# Side-chain changes in a minibinder against an archaeal flavodoxin family protein

An isoleucine on one helix of the target, an archaeal flavodoxin family protein, met both interface helices of a 73-residue minibinder. Beside it lay a short strand, and beyond that a helix bearing both aliphatic and charged side chains.

Target sequence: MYVLGVCGSPRKDGNTSVLMKEVLNGIEGEKEFISLAGLKINPCISCDRCWKENVDCVVEDDIKKIILKLEMCDAVVLGSPCYFKSVSAQLKMLMDRTVSIYSKETLKNKVGAAVVTQDVKGLGGIVVAHTIRNFYETHKILYAGGVIGEGGAEMGNIRNDEEAMKAASILAERVNELLKR

Starting binder: NEEDEEIDKKVAKEALEEAKKKIAKAESPEEENKIAGEIMKKAMYKSKTGMGKAIIKLYNAITKIMAERAKAR

Co-folded model of the target and the binder:
């Protein structure tokens, strides 16, 4: 089993990373964690070359390598802070660029989990979790569920959200069970 | 205010009981996910506070119910 975590937070080692690592640590197999912070990433340019010409995405940057890892993994954990009731711009660029593999259905039947962090109030985290679920379902990835943590602005404070931390460990258990199918 | 927060707690409690009943009867992980999504959609529409603490806890609690169901299979 190869499990890929991709953190969309622009902050390396922030609350999203901590909560995602709690999920990843509970999943069996070989785990890789990738932070999008500081990577060379660009949006989709809507050139359509990937699906019209049946080639890889023509935009050369770090997202191409991450897409290859998505195709290799058995399970994926996508994590994002809640920015304006949406995923981070960084994660959205990755999501959009998977149009290059959409018609190939190479992500079909993988297992996907969502991790969201937000300030202490609001329903935005649920909207973000559903955005990630919709992305998984578009690629025919089986959704394992999600966890939403309320860490606030302070780095590392998510560890004090004991219910979210426990829910992350339990989500990892569901990922393990779904991988055994 | 406190009245709105109490309404959200009631919404969350009712949604959680519905989730326990319906997810126990689900025949697949796909059906569990569909049930969870419908329950969360209703709970979000019924929320009065827009601040949603009880509704966020509901989301995480439903994840736990689905995890327990997966082990039972």
């Amino acid at each position: 089993m190869y499990v890929l975590g991709v953190c969309g937070s622009p902050r390396k080692d922030g609350n999203t990373s901590v909560l995602m690592k709690e999920v990843l640590n509970g999943i069996e197999g070989e785990k890789e964690f990738i932070s999008l912070a500081g990577l060379k990433i660009n949006p989709c340019i809507s050139c359509d070359r990937c699906w019209k010409e049946n080639v890889d995405c023509v935009v050369e940057d770090d997202i191409k390598k991450i897409i290859l890892k998505l195709e290799m993994c058995d399970a994926v954990v996508l994590g994002s802070p809640c920015y304006f009731k949406s995923v981070s711009a960084q994660l959205k660029m990755l999501m959009d660029r998977t149009v290059s593999i959409y018609s190939k259905e190479t992500l079909k039947n993988k297992v996907g989990a969502a991790v969201v962090t937000q300030d202490v109030k609001g329903l935005g985290g649920i909207v973000v979790a559903h955005t990630i679920r919709n992305f998984y379902e578009t690629h025919k990835i089986l959704y394992a569920g999600g966890v939403i943590g309320e860490g606030g602005a302070e780095m590392g404070n998510i560890r004090n959200d004991e219910e979210a931390m426990k829910a992350a460990s339990i989500l990892a258990e569901r990922v393990n069970e779904l991988l055994k199918r | 205010n406190e009245e709105d927060e109490e309404i959200d707690k009631k919404v969350a409690k009712e949604a959680l009981e519905e989730a326990k009943k319906k997810i126990a009867k689900a025949e697949s992980p796909e059906e569990e996910n569909k049930i969870a999504g419908e329950i969360m959609k209703k709970a979000m529409y019924k929320s009065k506070t827009g601040m949603g603490k009880a509704i966020i806890k509901l989301y995480n609690a439903i994840t736990k119910i689905m995890a327990e169901r997966a082990k039972a299979r």

All structures were computed, and each binding outcome reflects how a predictive model rated the interface, not a measurement. Every mutant was made from the best design so far and compared with it.

## Lys53Ile

Binder Lys53, in helix 3, only grazed target Glu150. Replacing it with isoleucine was predicted to impair binding. The mutant could not be placed reliably on the target, and so slight a contact did not explain the loss.

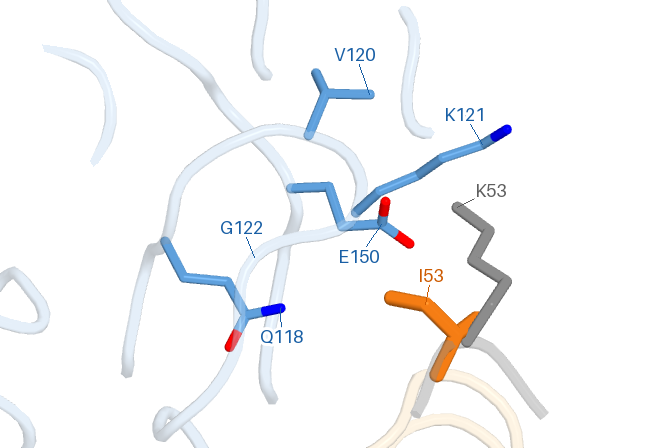
Lys53Ile near target Lys121 and Glu150, with the old side chain gray, the new one orange and target residues blue. In every panel, a dashed line is a polar contact in that particular model; the discussion ignores those that don't recur across predictions.

## Pro29Asp/Glu30Phe/Gly37Tyr/Lys53Asp

Binder Pro29 rested against target Leu142, Leu178 and Arg181, and Glu30 against Leu142, while Gly37 and Lys53 brushed target Arg133 and Glu150, respectively. Predicted binding was greatly reduced, and no dependable pose emerged. Aspartate may have suited the leucines around position 29 poorly, but no change was isolated.

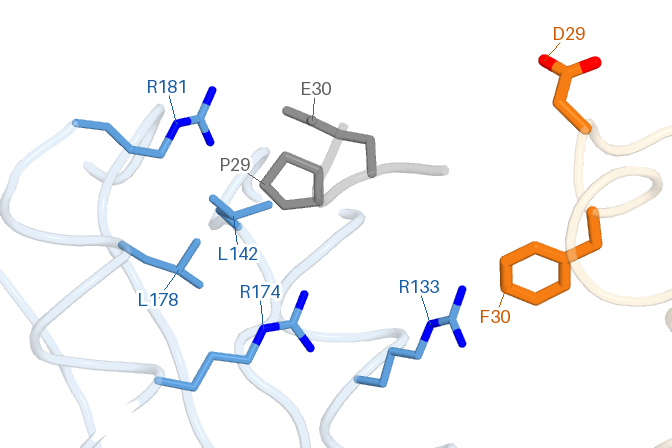
Pro29Asp/Glu30Phe laid onto the earlier design's pose, near target Leu142, Leu178 and Arg181.

## Pro29Ile/Lys34Gln/Gly50Ala/Tyr59Arg

Besides Pro29, this mutant replaced binder Lys34 and Gly50, both marginal contacts, and Tyr59, which lay against target Ile126, Ala129, Gly146 and Ile148 and hydrogen-bonded to Tyr143. A large predicted loss followed, with the binder's placement uncertain. Burying arginine in a mostly nonpolar pocket was a plausible cause, although the other changes may have contributed.

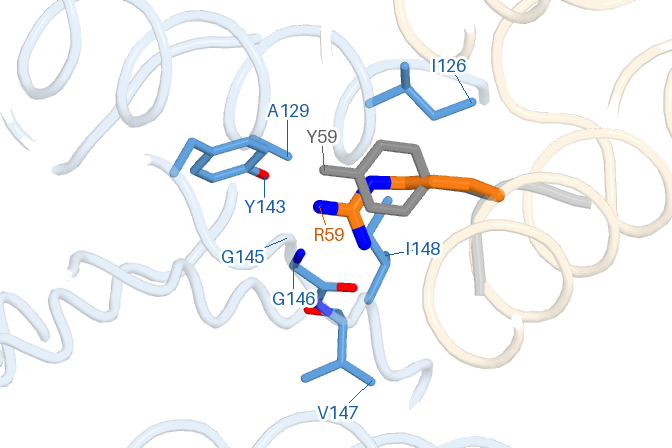
Tyr59Arg laid onto the earlier design's pose, among target Ile126, Ala129, Tyr143 and Ile148.

## Ile55Phe

In helix 3, binder Ile55 contacted target Leu123 and Ile126. Phenylalanine reduced predicted binding and left no reliable pose. The ring may have been too bulky for the space beside these aliphatic residues.

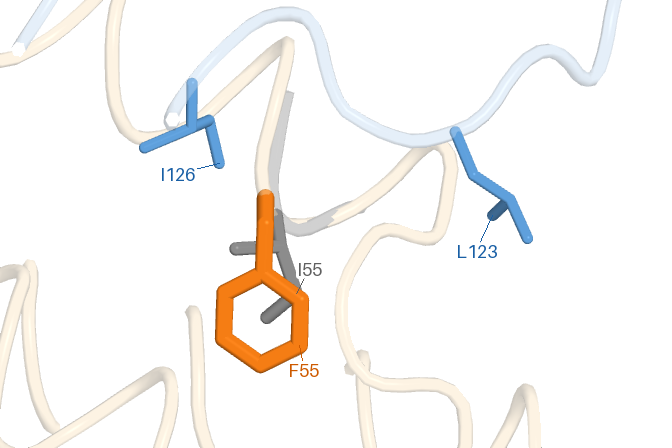
Ile55Phe beside target Leu123 and Ile126.

## Lys71Glu

Binder Lys71 formed a salt bridge with target Glu173. Reversing its charge was predicted to impair binding. The modelled complex was uncertain, but trading an attractive pair for neighboring carboxylates was the likely problem.

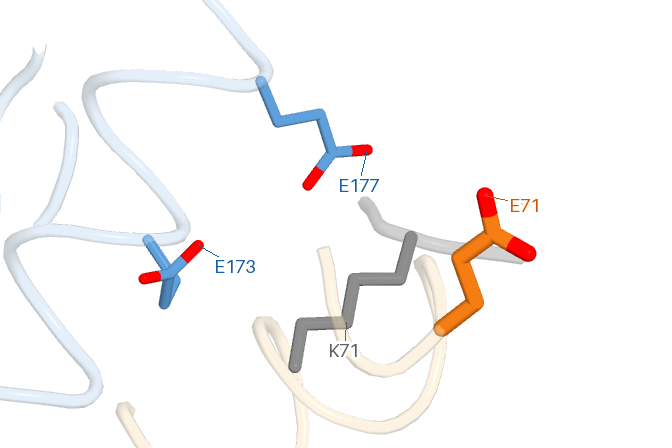
Lys71Glu with target Glu173 and Glu177.

## Tyr59Phe

This change removed the hydroxyl of binder Tyr59, the hydrogen-bond partner of target Tyr143. Predicted binding was greatly improved, and the mutant replaced the starting binder as the best design so far. The ring still met target Ile126, Ala129, Gly146 and Ile148, and now reached Val147. The hydrogen bond may not have repaid the cost of stripping water from a hydroxyl and fitting it into this pocket.

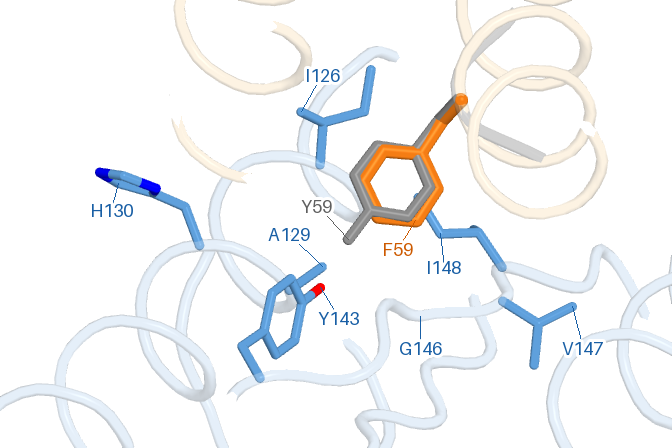
Tyr59Phe among target Ile126, Ala129, Tyr143, Val147 and Ile148.

## Gly37Glu

Binder Gly37, in helix 2, scarcely reached target Arg133. With glutamate there, predicted binding was essentially unchanged, and the change was not kept. The new side chain lay against target His130 and formed a salt bridge with Arg133. Such a pair may gain little, since both charges are already well satisfied by water.

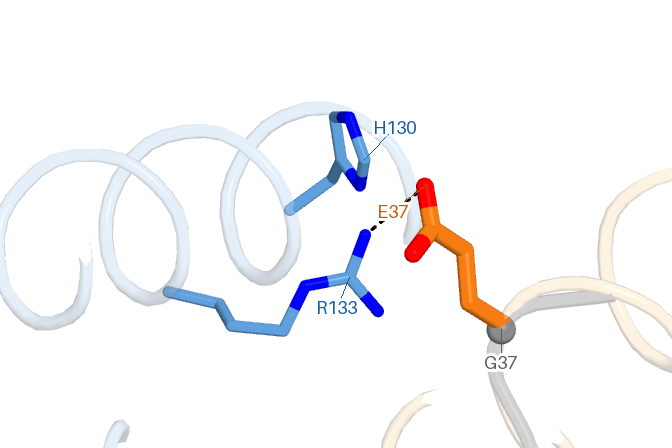
Gly37Glu with target His130 and Arg133.

## Glu30Asp

Binder Glu30 leaned on target Leu142. Shortening it to aspartate brought a predicted loss. That contact nearly vanished, and binder Asn33 lost a hydrogen bond to target Arg174. As the charge was conserved, the reach of the extra methylene probably mattered.

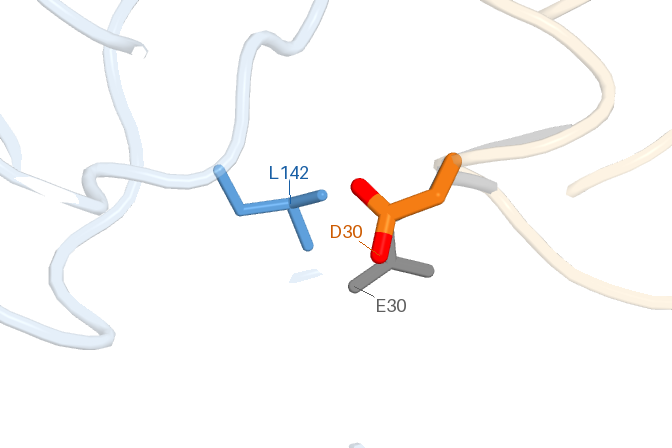
Glu30Asp beside target Leu142.

## Ala67Leu

The methyl group of binder Ala67 touched target Ile170. Leucine was predicted to improve binding and was carried forward with Phe59. It extended along target Glu173, Arg174 and Glu177, while binder Met66 gained a backbone hydrogen bond to Arg174 and binder Asn33 and Thr63 lost hydrogen bonds. Long charged side chains have nonpolar stems, and leucine probably benefited from covering them.

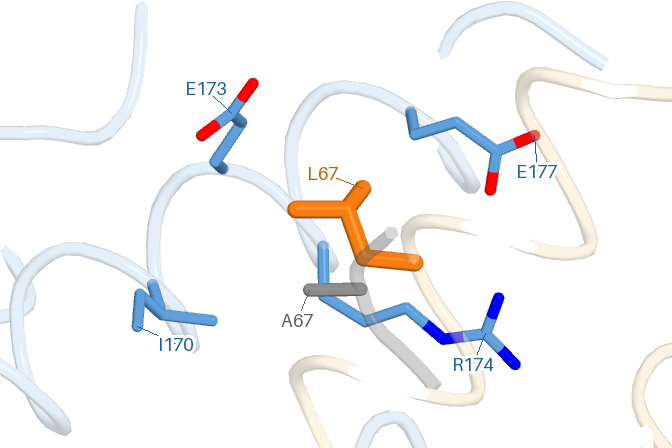
Ala67Leu with target Ile170, Glu173, Arg174 and Glu177.

## Ile56Tyr

Binder Ile56 sat against target Ile126 and Ile148. Tyrosine sharply reduced predicted binding. It kept those contacts and added a hydrogen bond to target Glu150, but binder Met51 lost its contact with target Lys121 and its backbone hydrogen bond with Gly122, and binder Ile55 left Leu123. The larger ring may have pried the binder's loop away from the target.

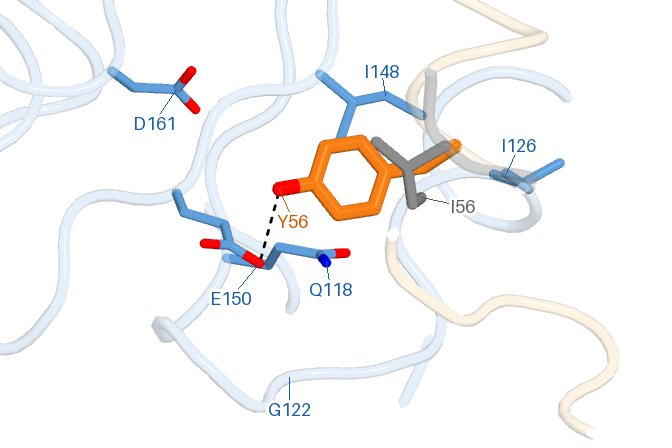
Ile56Tyr among target Gly122, Ile126, Ile148 and Glu150.

## Glu30Phe/Thr63Val/Leu67Tyr/Ala70Ile

Binder Glu30 touched target Leu142, Thr63 met target Leu171 and Arg174, Leu67 covered the charged stems, and Ala70 skimmed target Arg174 and Glu177. Together the changes gave a large predicted loss. Tyr67 and Ile70 reached more of the target helix, but Val63 lost Arg174, and the salt bridge from binder Lys71 to target Glu173 broke. Crowding along helix 3 was possible, though no single change could be blamed.

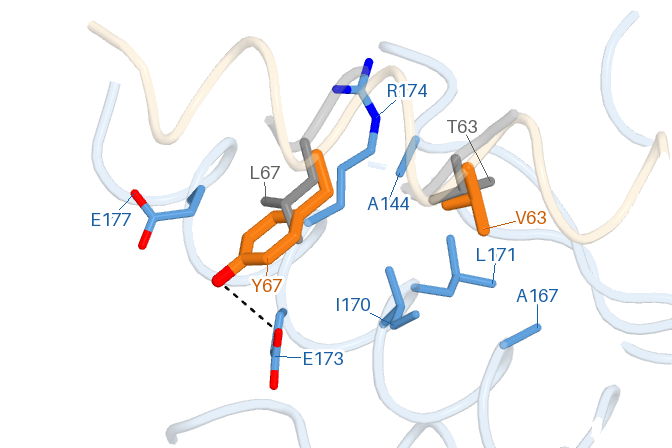
Thr63Val/Leu67Tyr with target Ile170, Leu171, Glu173 and Arg174.

## Phe59Ala

Binder Phe59 occupied the pocket between target Ile126, Ala129 and the strand from Gly146 to Ile148. Truncation to alanine was predicted to impair binding severely. No trustworthy pose remained, suggesting that the ring anchored the interface.

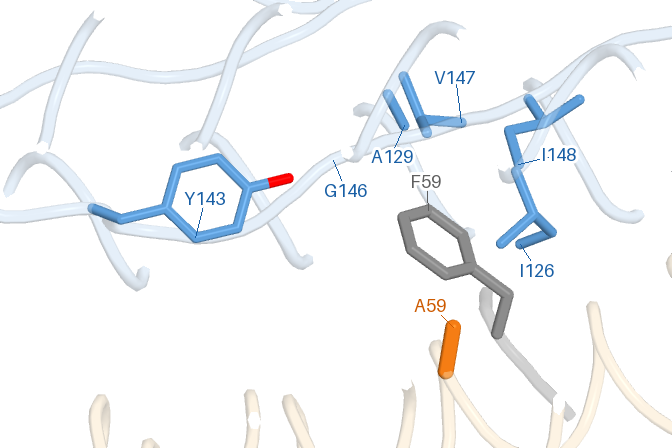
Phe59Ala among target Ile126, Ala129, Gly146 and Ile148.

## Gly50Leu/Ile56Met/Lys64Leu/Ala70Ser

Binder Gly50 and Ala70 made only glancing contacts, whereas Ile56 met target Ile126 and Ile148, and Lys64 met target Ile170. Predicted binding was reduced. Met56 touched target Ile148 and Glu150 but not Ile126, Ser70 hydrogen-bonded to target Arg174, and binder Phe59 and Asn60 lost target Val147. A looser fit at the center may have been responsible, but the changes were not separated.

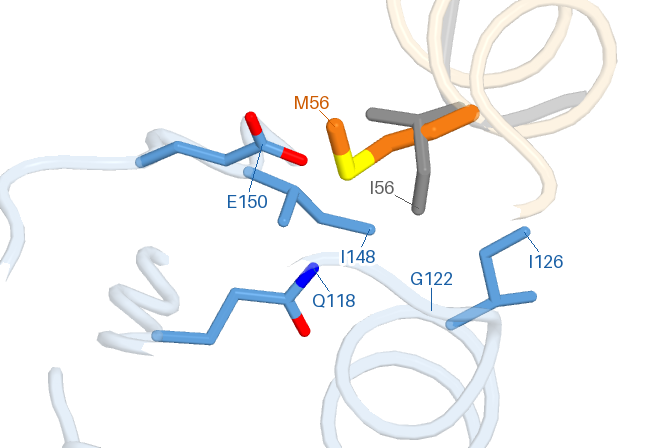
Ile56Met near target Ile126, Ile148 and Glu150.

## Phe59Tyr

This change returned the hydroxyl to binder Phe59, in its pocket beside target Ile126 and Ile148. The predicted loss was large. The hydrogen bond to target Tyr143 reappeared and the Val147 contact disappeared, supporting the inference that the pocket disfavored the hydroxyl, with or without binder Leu67.

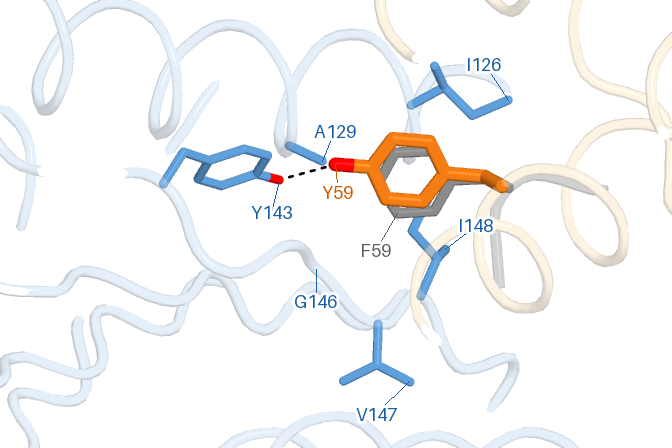
Phe59Tyr among target Ile126, Tyr143, Val147 and Ile148.

## Met44Ala

Binder Met44 reached from helix 2 to target Ile126. Alanine was predicted to impair binding. It only brushed target Leu123, and binder Phe59 also lost contact with Ile126, so methionine probably helped hold this hydrophobic cluster together.

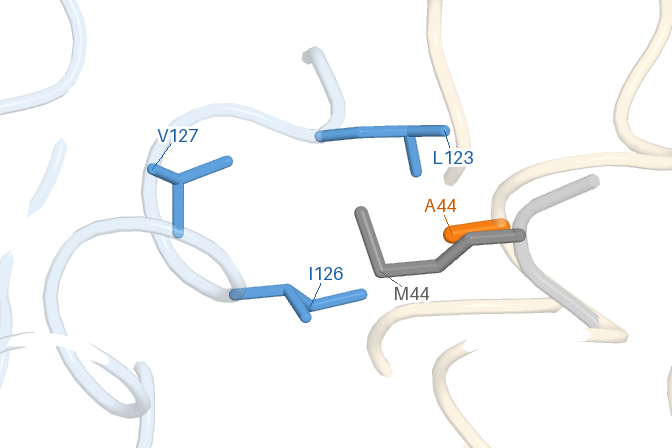
Met44Ala with target Leu123, Ile126 and Val127.

## Lys21Glu/Gly37Glu/Met51Gln/Ala70Leu

Binder Lys21, in helix 1, had no lasting target contact, Gly37 and Ala70 had faint ones, and Met51 held target Lys121 and Gly122. The combination produced a predicted gain and was carried forward. Leu70 settled against target Glu177 and Leu178, and Gln51 preserved the loop contacts, including the backbone hydrogen bond. Glu37 paired with target Arg133 despite the like charge of target Glu137 nearby, while Glu21 stayed clear of the interface. Because Gly37Glu alone had been neutral earlier, packing by Leu70 was a plausible contributor, but its effect was not isolated.

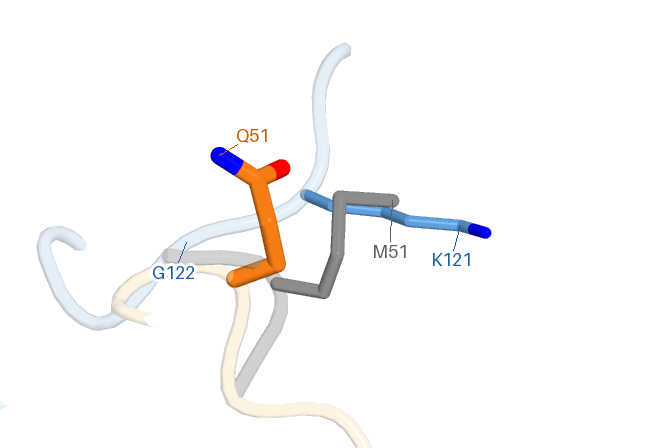
Met51Gln beside target Lys121 and Gly122.

## Asn60Lys

Binder Asn60 touched target Val147 and Ala167 and hydrogen-bonded to the backbone of Ile148. With lysine, predicted binding was greatly reduced. A salt bridge to target Glu163 replaced those contacts, binder Lys57 lost Glu163, and binder Ile56 lost Ile126 and Ile148. The short amide probably held helix 3 against the strand in a way that a long, flexible cation could not.

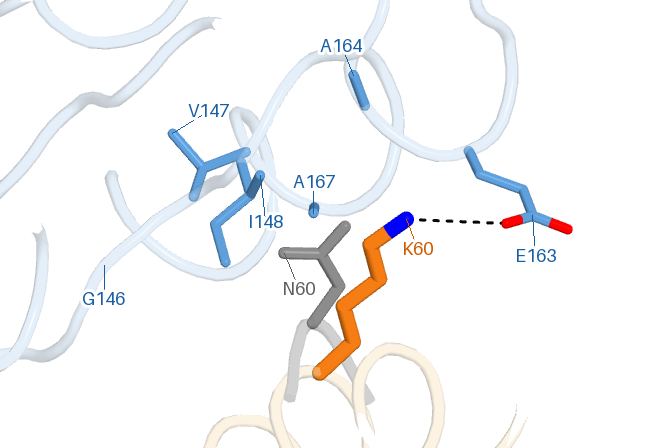
Asn60Lys with target Val147, Ile148, Glu163 and Ala167.

## Sequence and interface preferences

The best design overall carried Lys21Glu/Gly37Glu/Met51Gln/Tyr59Phe/Ala67Leu/Ala70Leu. Its interface was modelled with confidence, and predicted binding was greatly improved over the start.

Final binder: NEEDEEIDKKVAKEALEEAKEKIAKAESPEEENKIAEEIMKKAMYKSKTGQGKAIIKLFNAITKIMLERLKAR

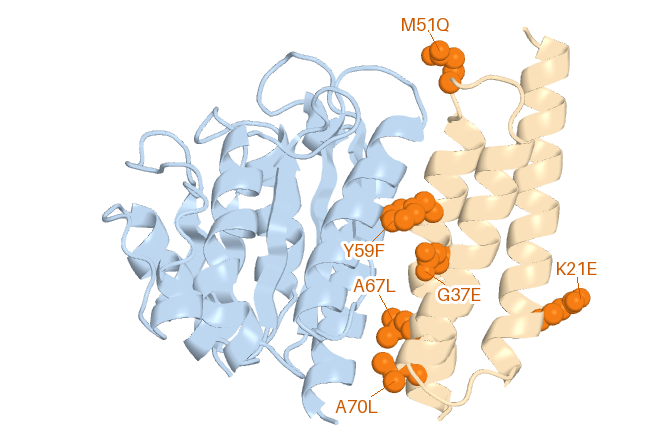
The final complex, with the target pale blue, the binder pale orange and side chains that differ from the start as orange spheres.

The predictions favored a closely fitted hydrophobic center, with phenylalanine at binder position 59 between target Ile126 and the strand, supported by Met44, Ile55 and Ile56. The favored designs also kept hydrogen bonds to the target backbone, from Asn60 to Ile148 and from the main chain of position 51, whether methionine or glutamine, to Gly122. Toward the edges, the predictions preferred leucine at 67, and possibly 70, along the target's charged helix, lysine at 71 opposite target Glu173, glutamate over aspartate at 30, and, for unclear reasons, lysine over isoleucine at 53.

They disfavored a hydroxyl or a cavity at 59, aromatic bulk at 55 or 56, truncation at 44, lysine at 60 and negative charge at 71. An added hydrogen bond or salt bridge did not by itself secure a predicted gain, particularly when central packing was lost with it.